Biochemist: The target is an octanoyltransferase from Actinomycetes: MRERPLVLIKDDLVDYEKAMERMEGLVEERQNDERPDTLWLLSHPAVFTVTKRTLQSHLPSPSFGIPVVQTGRGGQLTYHGPGQLVGYLIVKLRTGEGVVDYIREVELRLVEALGTLGVPAERRDTPPGSELLTGVWTKDTVRKIVSVGMRASRSVTSHGFALNVDGDLSPWELAIPCGMPDVDMTSVAREIGQTSMDEARLAVARAFEAS

The starting design is a 94-residue minibinder: QKEIIEDIVEQFKKILEKHAKKFGGDMDEEDIEKLVEEFEELFEELMKQHPNAHISEDHRQNLIDELQYLFQFNDDFDADDLKDIIENLFDKLQ

How does it sit?

Structural biologist: Every structure and every verdict on binding here is computed, not measured. The binder's third helix runs across a site made largely of loops and the start of a target helix. Binder E66 meets target V99 and V100, Y69 lies between those valines and target L132, and F73 rests on the target's G149–R151 strand. The binder's second helix touches the loop at target P128 and G129, and its fourth lies along target T95–E97.

Biochemist: The first candidate is E66→N. Where is it predicted to land relative to the starting design, our baseline?

Structural biologist: Far below it. Binder E66 lies against target G98 and V100 and hydrogen-bonds to the backbone of V99 and V100. With asparagine, the model finds no reliable placement for the binder. A carboxylate suits the exposed backbone NH groups at the start of a helix, which may outweigh having the negative target D101 nearby.

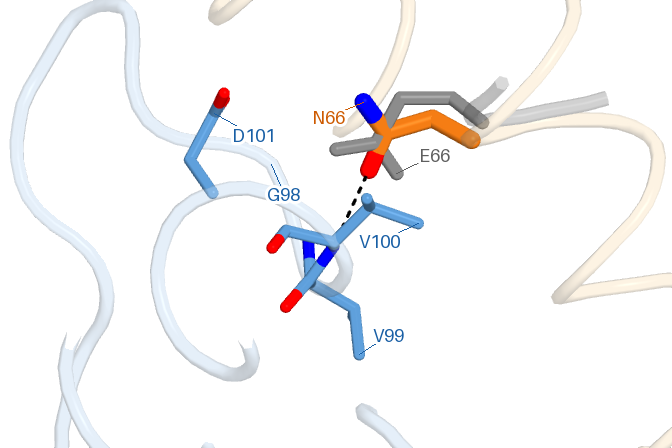
E66→N beside target G98–D101, with the old side chain gray, the new one orange and target residues blue. The close-ups each come from a single predicted structure, whose polar contacts are dashed; the description keeps to bonds found in a majority of the models.

Biochemist: Is predicted binding gained or reduced with F73→N?

Structural biologist: Gained, by a wide margin. At the end of the third helix, the phenylalanine covers target G149, M150 and R151. Asparagine instead sits against target G74 and hydrogen-bonds to the G75 backbone, while binder Q72 gains a bond to the target L132 backbone. A small polar group may suit this glycine-rich spot better than a ring. This becomes the baseline.

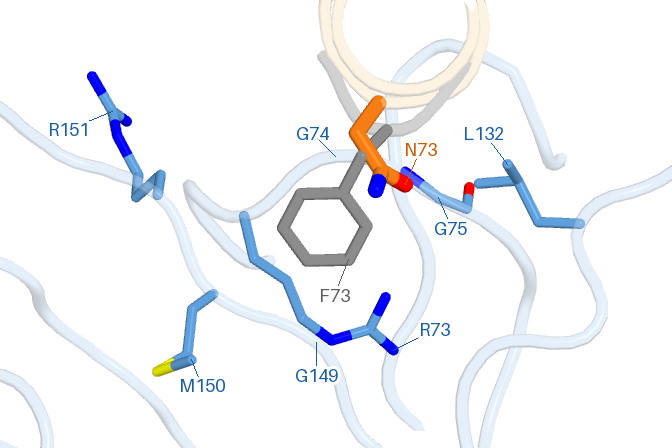
F73→N near target G74, G75 and G149–R151.

Biochemist: What is the expected outcome of Y69→Q/N88→S?

Structural biologist: Binding is likely much impaired. Binder Y69 nestles among target V99, V100, I103, L132 and T134 and hydrogen-bonds to the M150 backbone, while binder N88, on the fourth helix, touches target G96. The candidate has no dependable bound arrangement. I suspect the loss of the ring from that largely hydrophobic patch, but the pair cannot separate the changes.

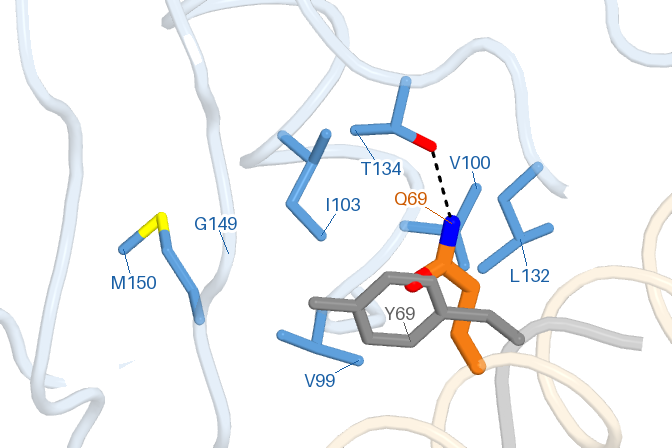
Y69→Q among target V99, V100, I103, L132 and M150.

Biochemist: Compare Y69→N alone with the baseline. Which is predicted to bind more tightly?

Structural biologist: The baseline, by far. Of the tyrosine's partners, asparagine keeps only target V100, and the bond to the M150 backbone disappears. The site seems to need a side chain large enough to span the patch, with a polar tip that reaches the strand.

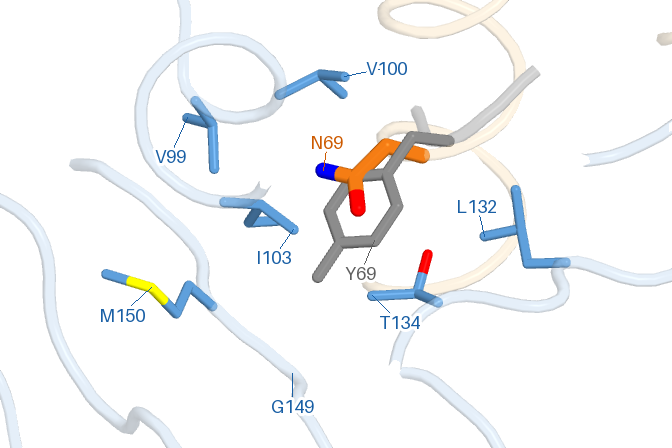
Y69→N with target V99, V100, I103, L132 and M150.

Biochemist: Where do the predictions put E33→K/E66→N?

Structural biologist: Well beneath the baseline. Binder position 33, on the second helix, has no lasting target contact with either side chain. N66 keeps the backbone bonds to target V99 and V100 and bonds to D101, but the binder shifts and its Q72 loses hold of target L132. The earlier result makes E66→N the likelier cause, perhaps because a shorter, neutral amide anchors the helix less well even when it makes similar bonds.

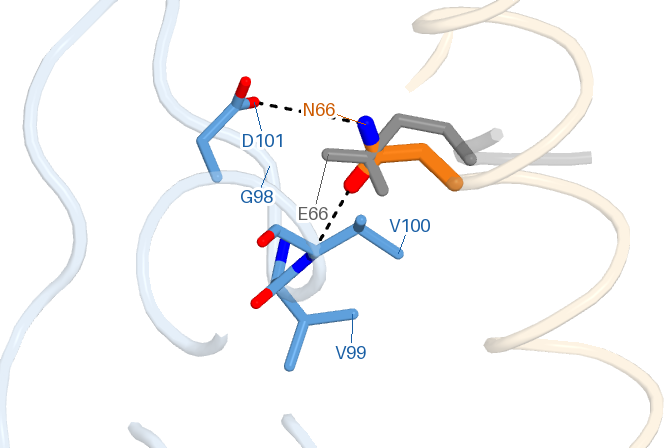
E66→N next to target G98, V99, V100 and D101.

Biochemist: Does V36→Q/D75→P raise or lower modelled binding?

Structural biologist: It lowers it sharply. Binder V36, on the second helix, makes no consistent contact in the baseline, whereas D75, in the loop after the third helix, forms a salt bridge with target R53. The candidate yields no trustworthy complex. Proline removes the charge and restricts the loop, and glutamine could disturb the binder's own packing, so either might be responsible.

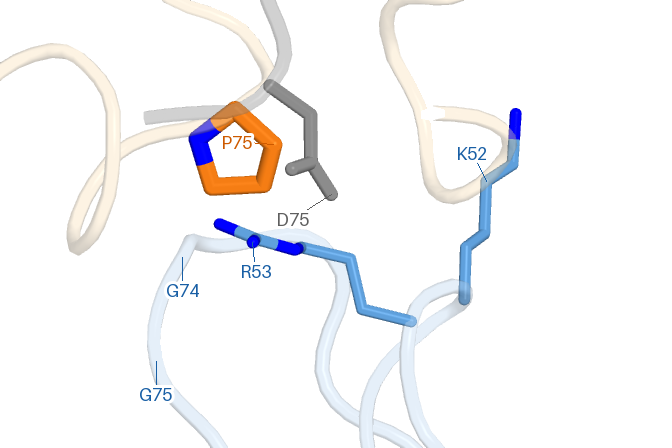
D75→P near target K52, R53, G74 and G75.

Biochemist: What should we expect from F23→Y/N62→F?

Structural biologist: Likely improved binding. Binder F23, on the first helix, only grazes target R53, and tyrosine has no regular partner. On the third helix, N62 hydrogen-bonds to target D101, while phenylalanine lies against both G98 and D101. The binder also shifts, bringing its E29 onto target G129–E131. A flat ring can cover the surface that a glycine leaves open, though the gain belongs to the pair. Both changes enter the baseline.

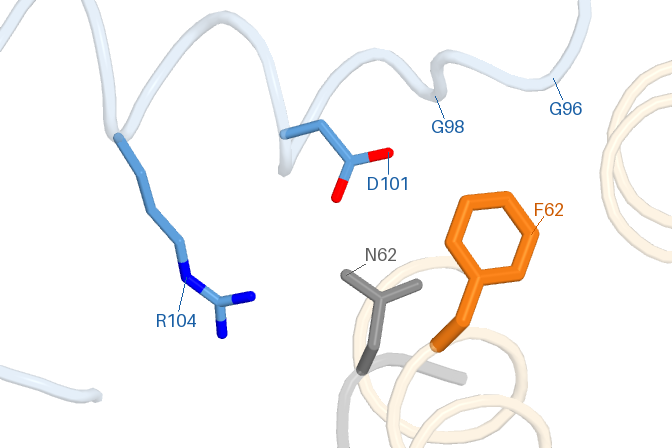
N62→F beside target G98 and D101.

Biochemist: Between F62→H/Q68→R and the baseline, which is the tighter binder in the model?

Structural biologist: The baseline, with a large gap. Histidine hydrogen-bonds to target D101 but no longer covers G98. Binder Q68, also on the third helix, bonds to the target P127 backbone, and arginine finds nothing stable in its place. The binder moves, and its second helix loses contacts along target P128–S130. Either change could lie behind that.

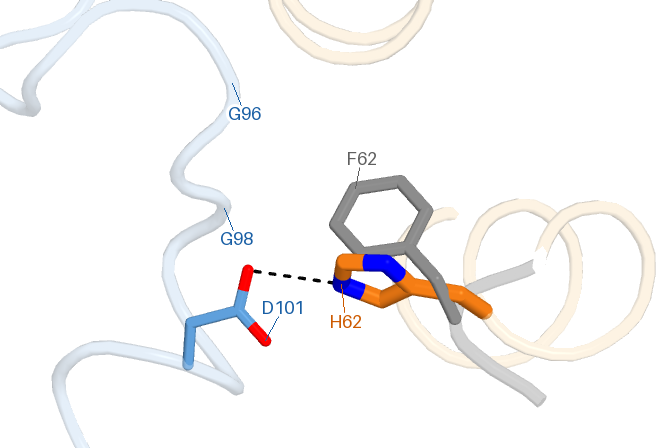
F62→H with target G96, G98 and D101.

Biochemist: Where does E29→R/D91→E fall in the predictions?

Structural biologist: Below the baseline. Binder E29 rests on target G129–E131, close to the negative charge of E131. Arginine might seem a better match, yet it only brushes the loop. On the fourth helix, E91 keeps the aspartate's contact with target T95 and adds G96. Elsewhere, binder E33 leaves the loop and binder D65 loses its salt bridge to target R104. These losses may outweigh any relief of charge repulsion.

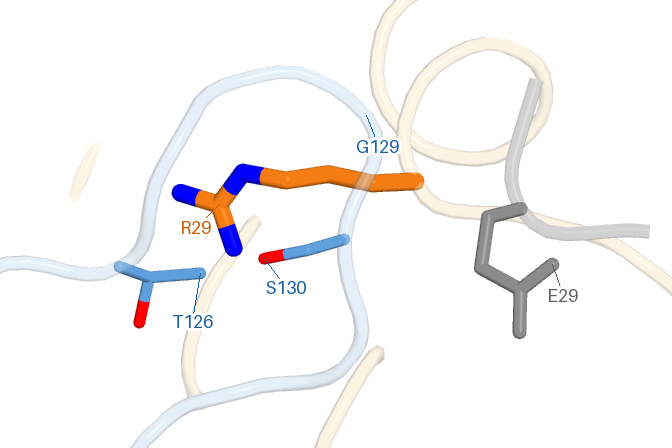
E29→R near target T126, G129 and S130, with the old binder laid onto the new pose.

Biochemist: Is computed binding gained or reduced by the reversal N73→F?

Structural biologist: Reduced. The ring touches more of the target, including R73, G149 and M150, but gives up asparagine's side-chain bond to the G75 backbone. Binder E29 and E33 also lose some of their grip on the target's P128–E131 loop. Asparagine now comes out ahead in two backgrounds, suggesting that a polar fit matters more here than covered surface.

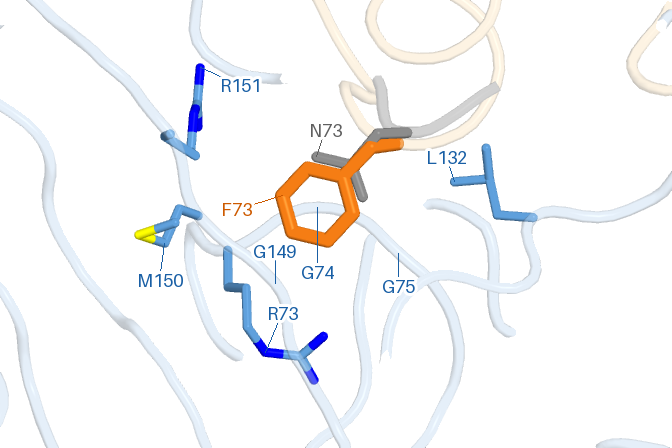
N73→F between target R73–G75 and G149–R151.

Biochemist: What is the forecast for E33→K/N88→A?

Structural biologist: Binding probably improves. Binder K33 lies on target P128 and G129, as the glutamate does. A88 stays against target G96 but drops the asparagine's bond to the E97 backbone. The contacts don't explain the gain. Alanine favors a helix, and lysine may suit a loop carrying target E131, but neither change is isolated. Both are carried forward.

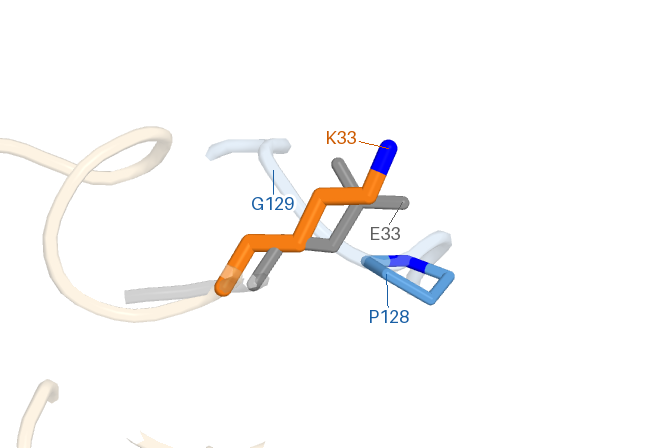
E33→K against target P128 and G129.

Biochemist: Which has the stronger predicted binding, Q72→E or the baseline?

Structural biologist: The baseline does. Either residue at binder position 72 touches target L132 and bonds to R53 through its own backbone, but glutamate loses the bond to the target S130 backbone. Glutamine's amide can donate a hydrogen bond to a carbonyl, and a carboxylate cannot, which plausibly explains the drop.

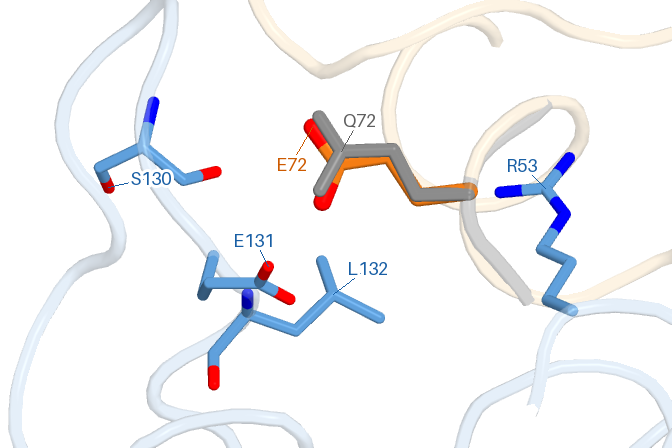
Q72→E among target R53, S130, E131 and L132.

Biochemist: Where is K92→R expected to land?

Structural biologist: On par with the baseline. From the fourth helix, both side chains touch target G96, bond to its backbone and form a salt bridge with D101. Binder D75 and D91 lose contacts with target K52 and G96, respectively, at little apparent cost. Either long, positive side chain seems to serve, and the baseline keeps lysine.

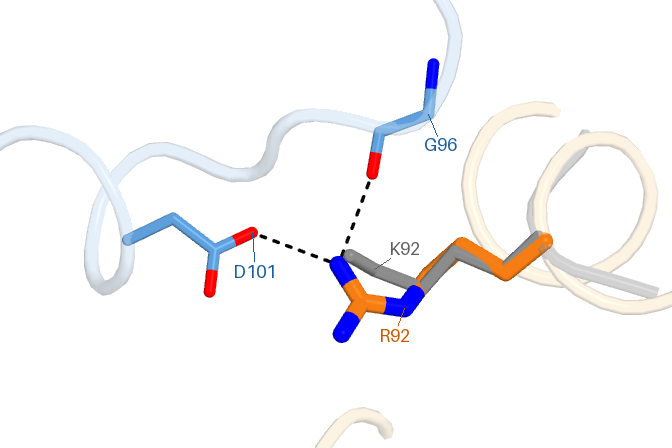
K92→R beside target G96 and D101.

Biochemist: Does predicted binding rise or fall with A20→N/Q72→E?

Structural biologist: It falls. Binder position 20, on the first helix, has no persistent target contact either way. E72 picks up bonds to the backbone of target G75 and L132, but again lacks the S130 bond and now sits near the like charge of target E131. Binder E29 and K33 also lose contacts on that loop. The result agrees with Q72→E alone and says little about A20→N.

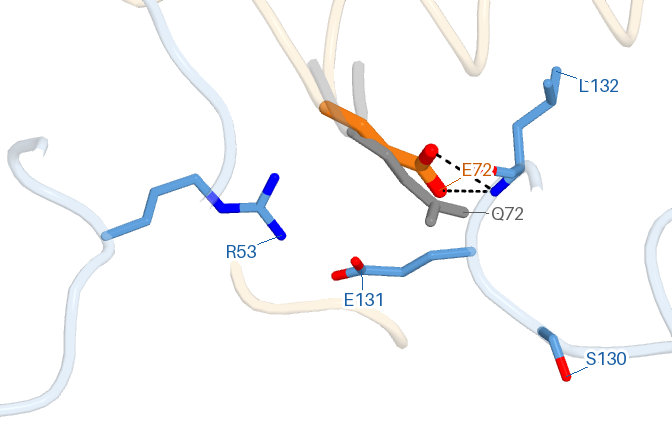
Q72→E with target R53 and S130–L132.

Biochemist: What is the expected effect of V36→Q/D84→E?

Structural biologist: Binding is likely to suffer badly. Binder D84, on the fourth helix, scarcely reaches target R154, while the longer glutamate bonds to the backbone of R154 and S155. Q36, like the valine, has no lasting target partner, yet its neighbors E29 and K33 lose contacts with target P128–S130. Both candidates containing V36→Q fare very poorly, so the valine may help position the second helix, though it is never changed alone.

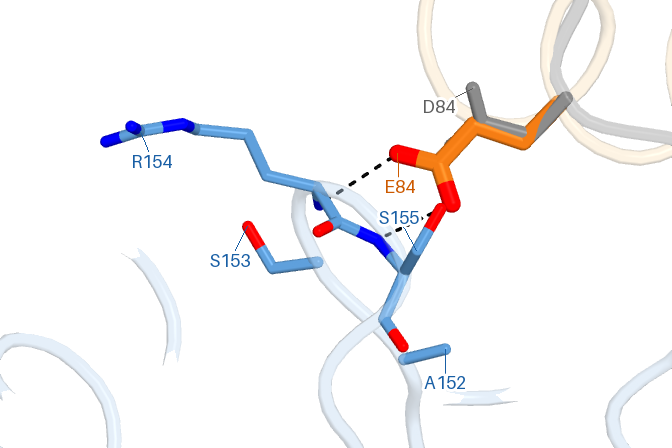
D84→E near target A152–S155.

Biochemist: Which design comes out best overall?

Structural biologist: The one carrying F23→Y/E33→K/N62→F/F73→N/N88→A: QKEIIEDIVEQFKKILEKHAKKYGGDMDEEDIKKLVEEFEELFEELMKQHPNAHISEDHRQFLIDELQYLFQNNDDFDADDLKDIIEALFDKLQ

It is predicted to bind far better than the starting design, and its modelled interface is confident.

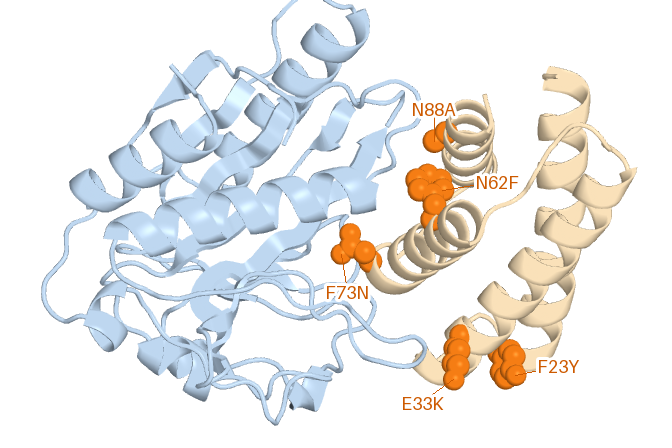
The whole final complex, with the target pale blue, the binder pale orange and side chains that differ from the start as orange spheres.

Biochemist: So what does this target want from a binder?

Structural biologist: The predictions favor an interface carried by the third helix. They want glutamate at binder position 66 against the backbone of target V99 and V100, tyrosine at 69 in the hydrophobic patch, glutamine at 72 to bond to target S130, and a small polar asparagine at 73 by target G74. Phenylalanine at 62 over target G98 and alanine at 88 also belong to the best design, though each arrives with another change.

Around that core, the models keep binder D65 paired with target R104, a positive residue at 92 paired with target D101, and binder E29 and K33 on the target's P128–E131 loop. They argue against asparagine at 66 or 69, a negative charge at 72 and phenylalanine at 73. With less certainty, they also disfavor glutamine at 36, proline at 75 and changes that pull the second helix off that loop.